The target is a DUF2007 domain-containing protein from the Bacteroidota/Chlorobiota group.

Target sequence: MSENESDGSVQDDEIIVIKTYYDEVYADIDVGHLKSHNIQAFVSIDDPAIVSLQRSAKLLIRKVDKQRAMKVLAEMH

Starting minibinder: HISEKRMEKIAESMYEPLRKIKSFDPGLREYLKNKILKIYIRRYAGSFADARRIRRYFNKAFDEVMKEN

Co-folded model of the target and the binder:
């Protein structure tokens, strides 16, 4: 059968970390705010036992949305 | 069972997140409130009794936050 019609834009699929958090609760709050502005967002949780000296949650977005997401997150201040 | 002393610390920590969502649109606020509660239950409850205690303190904290000017 046909191989590989992987014509999707790789640039559109790139995911970046835009913010890190000590407590996942605040990451979830920011995800909700970004989603209300039609920005796709996710939380990634680091294992505390392995990275106890670092923030425990990361906010992930699509790279194409970076500037819009930063503006939305700045408005929360 | 969560000790009274530990429950007090858990409950105290609830206020800051709830204050952060207070001004959000009511639909978003309700969604985030429930999501935060689920995190607290997952994080701290070892039994259904613990979960009911956490919910009670959480609902109390939310009501208090909403009354603040």
């Amino acid at each position: 059968m046909s191989e590989n019609e992987s014509d999707g834009s790789v640039q559109d699929d790139e995911i970046i970390v835009i913010k890190t958090y000590y407590d996942e609760v605040y990451a979830d709050i920011d995800v909700g705010h970004l989603k209300s502005h039609n920005i796709q967002a996710f939380v990634s949780i680091d294992d505390p036992a392995i990275v106890s000296l670092q923030r425990s949650a990361k906010l992930l977005i699509r790279k194409v949305d970076k500037q819009r997401a930063m503006k939305v997150l700045a408005e929360m201040h | 069972h969560i000790s009274e002393k530990r429950m007090e610390k858990i409950a105290e920590s609830m206020y800051e997140p709830l204050r952060k969502i207070k001004s959000f649109d009511p639909g978003l606020r309700e969604y985030l409130k429930n999501k935060i509660l689920k995190i607290y239950i997952r994080r701290y409850a070892g039994s259904f009794a613990d979960a009911r205690r956490i919910r009670r303190y959480f609902n109390k904290a939310f009501d208090e936050v909403m009354k603040e000017n």

All the structures and binding effects we discuss are model predictions, and none is an experimental finding.

## Design 1: Positions 16, 21 and 39

Our template is the starting binder, and we change E to A at position 16, I to E at position 21, and I to P at position 39. In helix 1, E16 hydrogen-bonds to target Y26 and I21 rests against target I29. In helix 2, I39 touches target E24 and V25.

The predicted effect is strongly negative, and the model cannot place the binder with confidence. A lost hydrogen bond, a charge beside a hydrophobic residue and a proline inside a helix could each contribute.

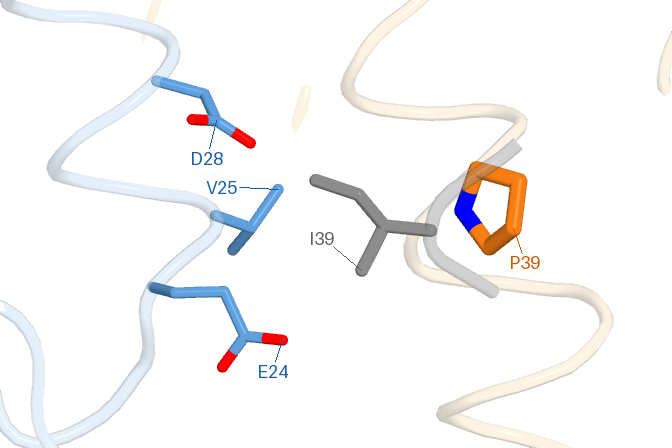
I to P at position 39, with the old side chain in gray, the new one in orange, and target E24, V25 and D28 in blue. In every panel, a dashed line is a polar contact in that particular model; the text follows the consensus of the predictions, so the two can differ.

## Design 2: Position 17

Next we change P to F at position 17. This helix 1 proline nestles against target V25 and Y26.

Predicted binding is much weaker, with no reliable arrangement of the complex. Phenylalanine might seem a natural partner for valine and tyrosine, but its ring probably needs more room than the compact proline occupies.

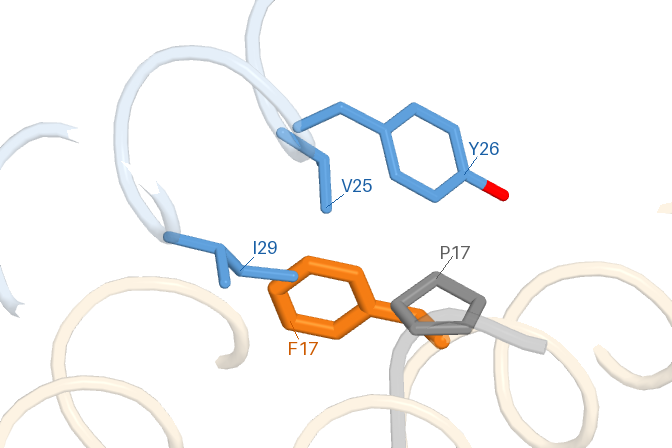
P to F at position 17, overlaid on the template's pose beside target V25, Y26 and I29.

## Design 3: Position 35

Over in helix 2, we change K to E at position 35. The lysine lies against target D28 and forms a salt bridge with it.

By the model, this design is far less likely to bind, and its placement is uncertain. We have put a negative charge where it would face another, so repulsion is a reasonable explanation.

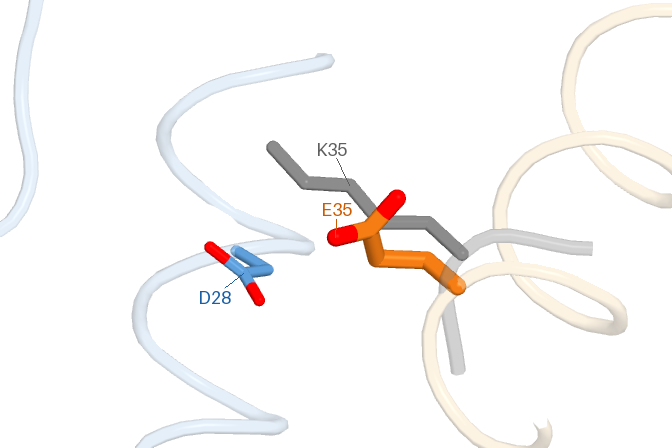
K to E at position 35, overlaid on the template's pose beside target D28.

## Design 4: Position 35 again

Now we try K to D at position 35, replacing the same partner of target D28 with a shorter acid.

This is predicted to be strongly deleterious, and no dependable complex emerges. Both acids fare poorly, which suggests that charge matters more here than the difference in their reach.

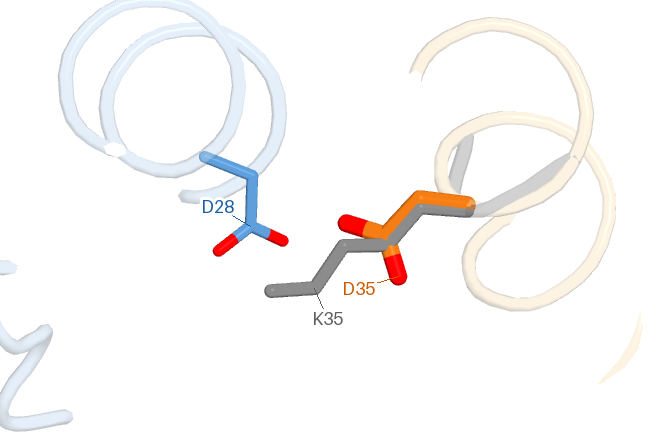
K to D at position 35, superimposed on the template's pose near target D28.

## Design 5: Positions 16, 17 and 32

Here we have E to Y at position 16, P to L at position 17, and L to M at position 32. E16 and P17 both meet target Y26, P17 also touches target V25, and L32 reaches target I29 from helix 2.

Predicted binding is far weaker, and the new contacts cannot be read reliably. Crowding at position 17 would fit the phenylalanine result, though the other changes may share the responsibility.

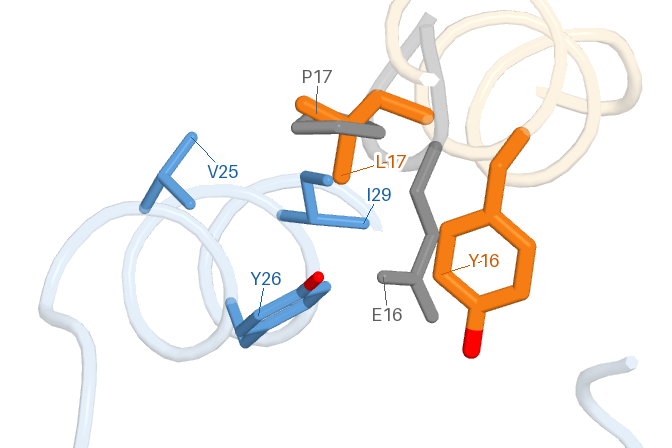
P to L at position 17 and E to Y at position 16, near target V25, Y26 and I29.

## Design 6: Positions 5, 20 and 60

The changes are K to A at position 5, K to P at position 20, and K to R at position 60. K20, in helix 1, lies against target Y26. K5 in the same helix and K60 in helix 3 have no lasting contact with the target.

The predicted effect is strongly negative, with no settled binding position. I suspect the proline, which lacks the backbone hydrogen that a helix uses for bonding, but it is not tested alone.

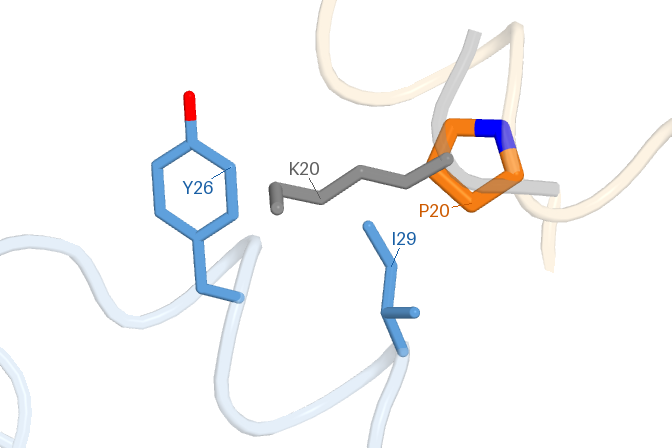
K to P at position 20, near target Y26 and I29.

## Design 7: Position 43

Consider R to H at position 43. This helix 2 arginine forms a salt bridge with target D23.

The model finds the design much less likely to bind and gives no trustworthy complex. Histidine is shorter and mostly uncharged at neutral pH, so it probably cannot maintain the pairing.

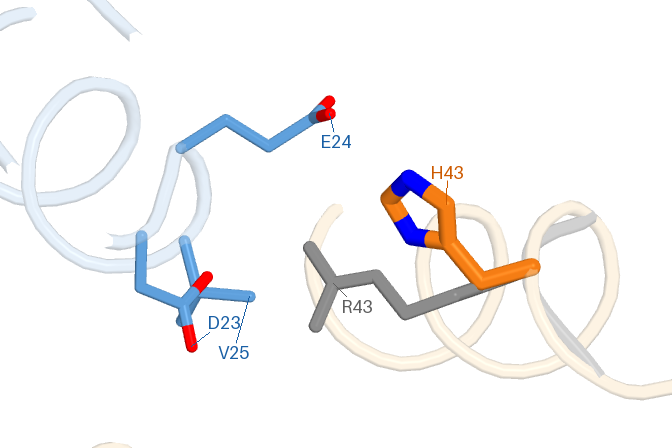
R to H at position 43, overlaid on the template's pose beside target D23, E24 and V25.

## Design 8: Positions 1, 15 and 23

We change H to S at position 1, Y to K at position 15, and S to N at position 23. Y15 is in helix 1 and the others are in loops. None consistently touches the target.

The predicted effect is positive, and this becomes our template. The new residues make no regular target contact either, so their contacts do not explain the gain, and we cannot credit any one of them.

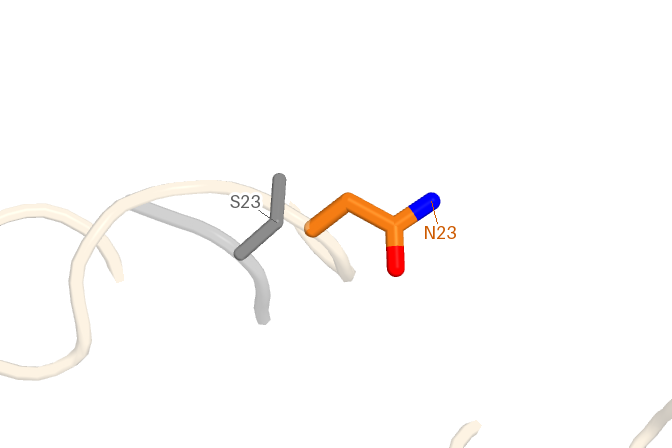
S to N at position 23, with no target residue close enough to draw.

## Design 9: Position 17 revisited

On this template, we change P to E at position 17, the proline that sits against target V25 and Y26.

The change is predicted to be highly deleterious, leaving the binder's position unresolved. An acid fares poorly just as an aromatic ring does, so the site may favor proline's compact, nonpolar shape or its effect on the backbone.

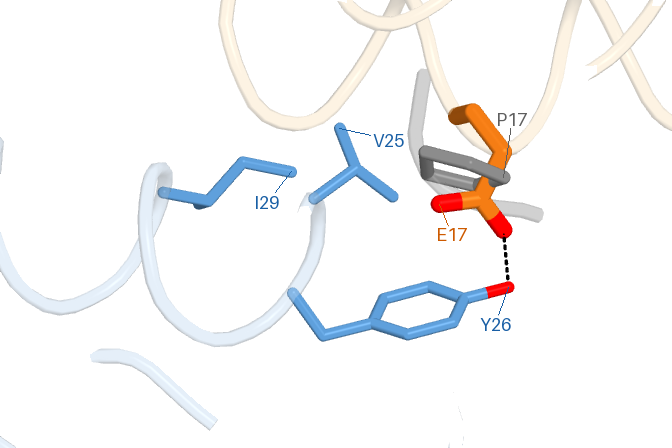
P to E at position 17, near target V25, Y26 and I29.

## Design 10: Position 24

Now take F to L at position 24. From the loop between helices 1 and 2, the phenylalanine touches target I29, H33 and M76.

Predicted binding is much weaker. The leucine still meets target H33 but loses I29 and M76. Being hydrophobic is apparently not enough, and the broad, flat ring may be what spans this patch.

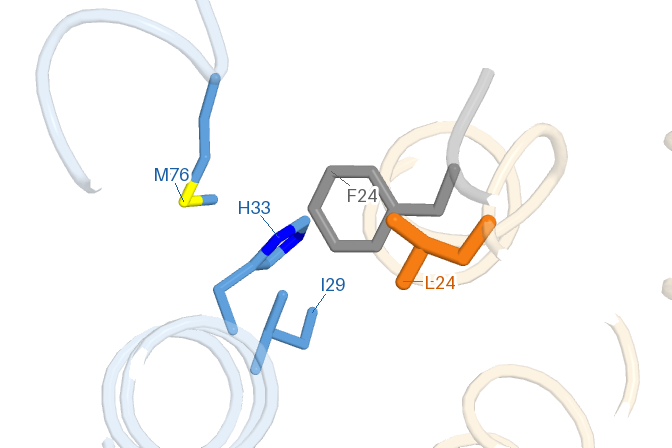
F to L at position 24, near target I29, H33 and M76.

## Design 11: Positions 16, 35 and 43

We combine E to A at position 16, K to E at position 35, and R to V at position 43. E16 hydrogen-bonds to target Y26, while K35 only grazes target D28 in this template. R43 pairs with target D23, hydrogen-bonds to the backbone of target L53, and lies along target L53 and Q54.

By the model, binding is far less likely, and there is no convincing complex. Valine cannot reproduce arginine's polar interactions, but the charge reversal at position 35, unfavorable on its own earlier, may also contribute.

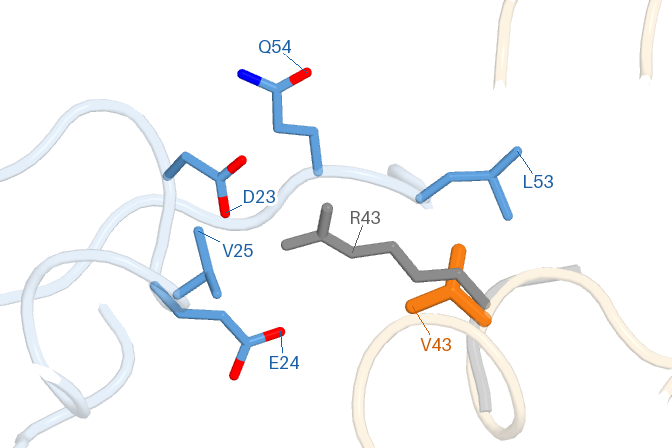
R to V at position 43, overlaid on the template's pose near target D23, E24, V25, L53 and Q54.

## Design 12: Position 48

Here the change is F to E at position 48, a binder loop residue with no persistent target contact.

Predicted binding is stronger, and we carry the change into the template. The glutamate does not engage the target either. A charged side chain may suit this loop better than a hydrophobic ring, but the contacts offer no explanation.

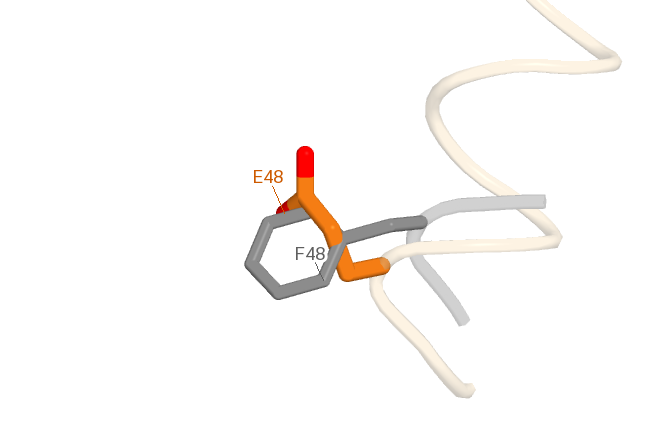
F to E at position 48, with no target residue near enough to show.

## Design 13: Position 24 again

With the updated template, we repeat F to L at position 24. The ring still rests against target I29, H33 and M76.

The predicted effect is negative, though less severe than before. Leucine just brushes target H33, and binder L32 picks up a contact with target G32. That addition apparently cannot make up for the surface the ring covers.

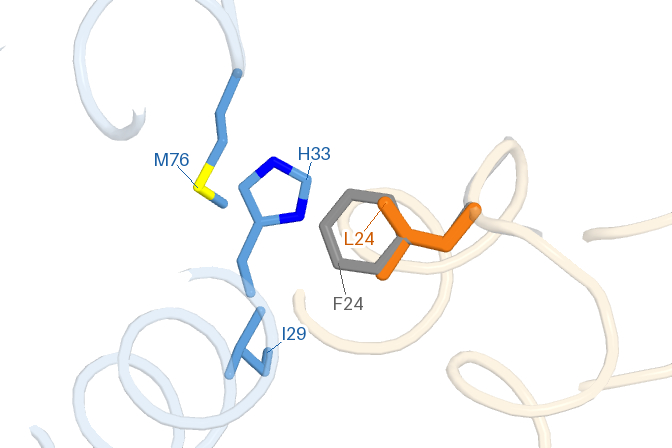
F to L at position 24, beside target I29, H33 and M76.

## Design 14: Positions 20, 42 and 44

We change K to E at position 20, R to Y at position 42, and Y to F at position 44. K20 touches target Y26. In helix 2, R42 forms a salt bridge with target E24 while sitting near the positive target R55, and Y44 leans on target L53.

The combination is predicted to be strongly deleterious, with no clear binding arrangement. Losing the salt bridge may outweigh any relief of repulsion from target R55, although we cannot separate that from the other changes.

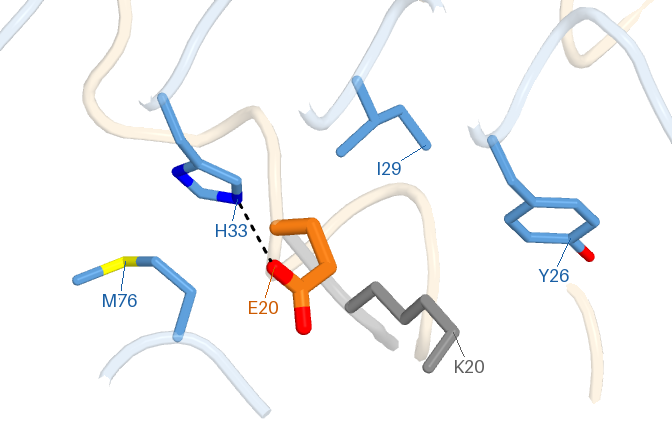
K to E at position 20, near target Y26, I29, H33 and M76.

## Design 15: Positions 31, 48 and 53

Next come Y to A at position 31, E to G at position 48, and R to M at position 53. These sit in the binder's helix 2, a loop and helix 3, respectively, and none stays in contact with the target.

The set is predicted to be beneficial and becomes the template, so glycine replaces our earlier glutamate. The new residues have no regular target partners, but contacts shift elsewhere. Binder I39 gains contact with target E24, and binder Y40 with target V25, while binder L28 leaves target S36 and binder K35 leaves target D28. Helix 2 may be settling differently, though we cannot say which change is responsible.

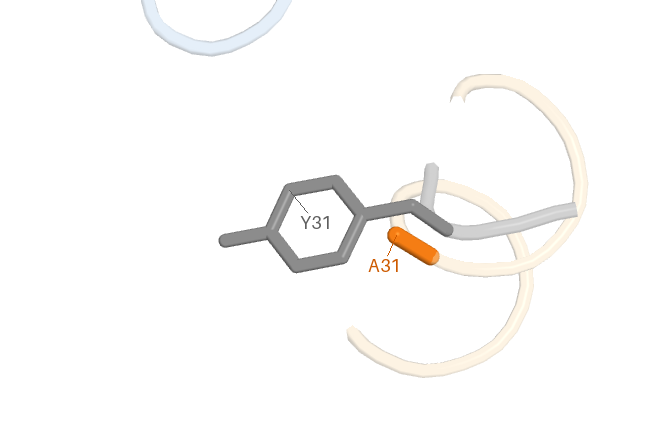
Y to A at position 31, with no target residue close enough to appear.

## Design 16: Position 16

We now change E to Q at position 16, where the glutamate lies against target Y26 and hydrogen-bonds to it.

This is predicted to be about neutral, and the template keeps E16. Glutamine preserves both the packing and the hydrogen bond, suggesting that shape and polarity matter more here than negative charge.

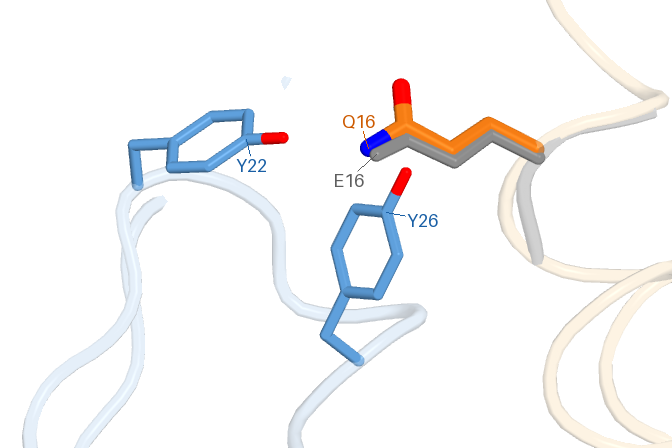
E to Q at position 16, near target Y22 and Y26.

## Design 17: Positions 20, 42 and 43

The changes are K to Y at position 20, R to L at position 42, and R to K at position 43. K20 meets target Y26, R42 pairs with target E24, and R43 engages target D23, L53 and Q54.

Predicted binding is far weaker, and the model is unsure where the binder sits. Leucine cannot form a salt bridge, and lysine keeps the charge but lacks arginine's broad hydrogen-bonding group. Either could matter, as could the bulky tyrosine.

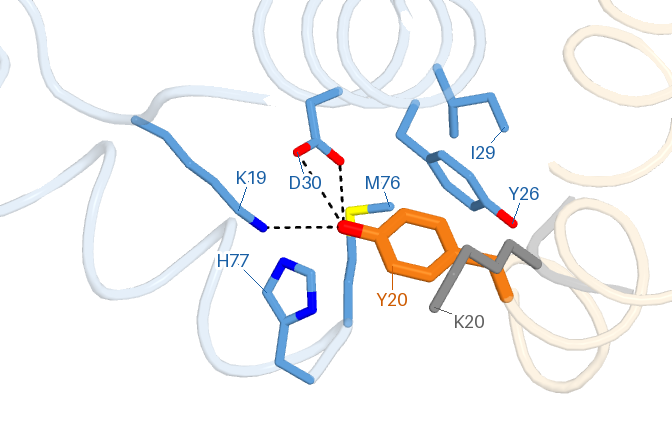
K to Y at position 20, near target residues including Y26, I29 and D30.

## Design 18: Positions 17, 32 and 36

We change P to L at position 17, L to K at position 32, and I to L at position 36. P17 touches target V25 and Y26. From helix 2, L32 meets target I29, and I36 lies across target V25 and I29.

The predicted effect is strongly negative, with no well-defined complex. Lysine brings a charge to a hydrophobic patch and the leucines alter its fit, so disrupted packing is plausible, though no single cause is isolated.

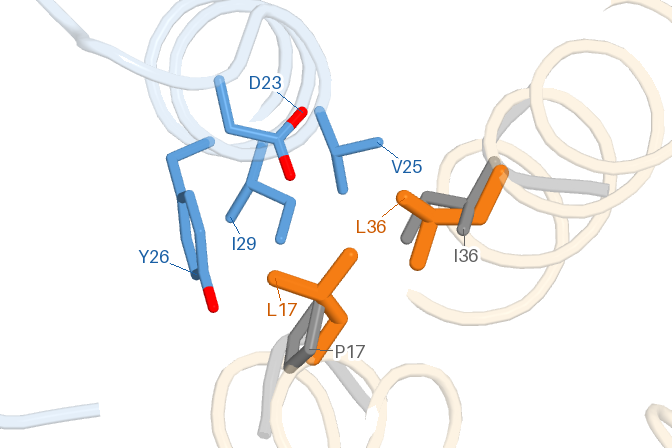
P to L at position 17 and I to L at position 36, overlaid on the template's pose near target D23, V25, Y26 and I29.

## Design 19: Positions 40, 42 and 43

Within helix 2, we change Y to V at position 40, R to Q at position 42, and R to N at position 43. Y40 rests on target V25, and the arginines pair with target E24 and D23, with R43 also reaching target L53 and Q54.

The model makes this design much less likely to bind and cannot position it reliably. Neutral amides can hydrogen-bond but cannot replace salt bridges, and the smaller valine may lose packing as well.

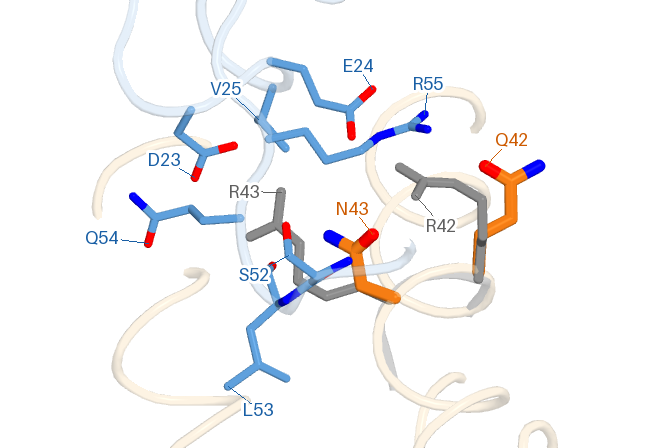
R to N at position 43 and R to Q at position 42, overlaid on the template's pose near target residues including D23, E24, L53 and R55.

## What this target wants

The best design overall is design 15, which builds on designs 8 and 12 and has much stronger predicted binding than the start.

Its sequence is: SISEKRMEKIAESMKEPLRKIKNFDPGLREALKNKILKIYIRRYAGSGADARMIRRYFNKAFDEVMKEN

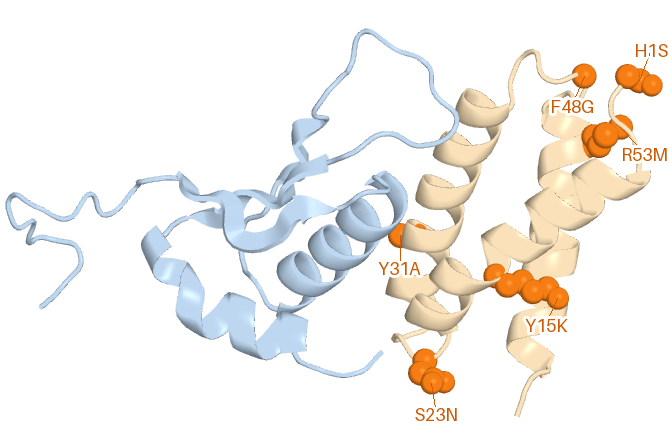
The final complex, with the target in pale blue, the binder in pale orange, and side chains that differ from the start as orange spheres.

The predictions favor a closely fitted hydrophobic surface against the target helix bearing V25, Y26 and I29. On the binder, that means a compact P17, aliphatic side chains at I21, L28, L32, I36 and I39, and Y40 against target V25. Position 24 prefers phenylalanine to leucine for spanning target I29 and H33. Binder K20 lies against target Y26, and either E or Q at position 16 supplies a hydrogen bond to it. The evidence is most direct at positions 16, 17 and 24, which are each changed alone.

The predictions also favor binder R42 and R43 facing target E24 and D23, with R43 bonding to the backbone of target L53 as well. They argue against replacing P17 or R43 and against acids at position 35, even though the best design does without the K35 salt bridge. Less directly, they discourage charges in the hydrophobic patch and new prolines in the contacting helices.

Every retained change, namely S1, K15, N23, A31, G48 and M53, lies outside the binder's regular contacts with the target. What the predictions favor here is keeping the contacting side chains and varying the scaffold around them.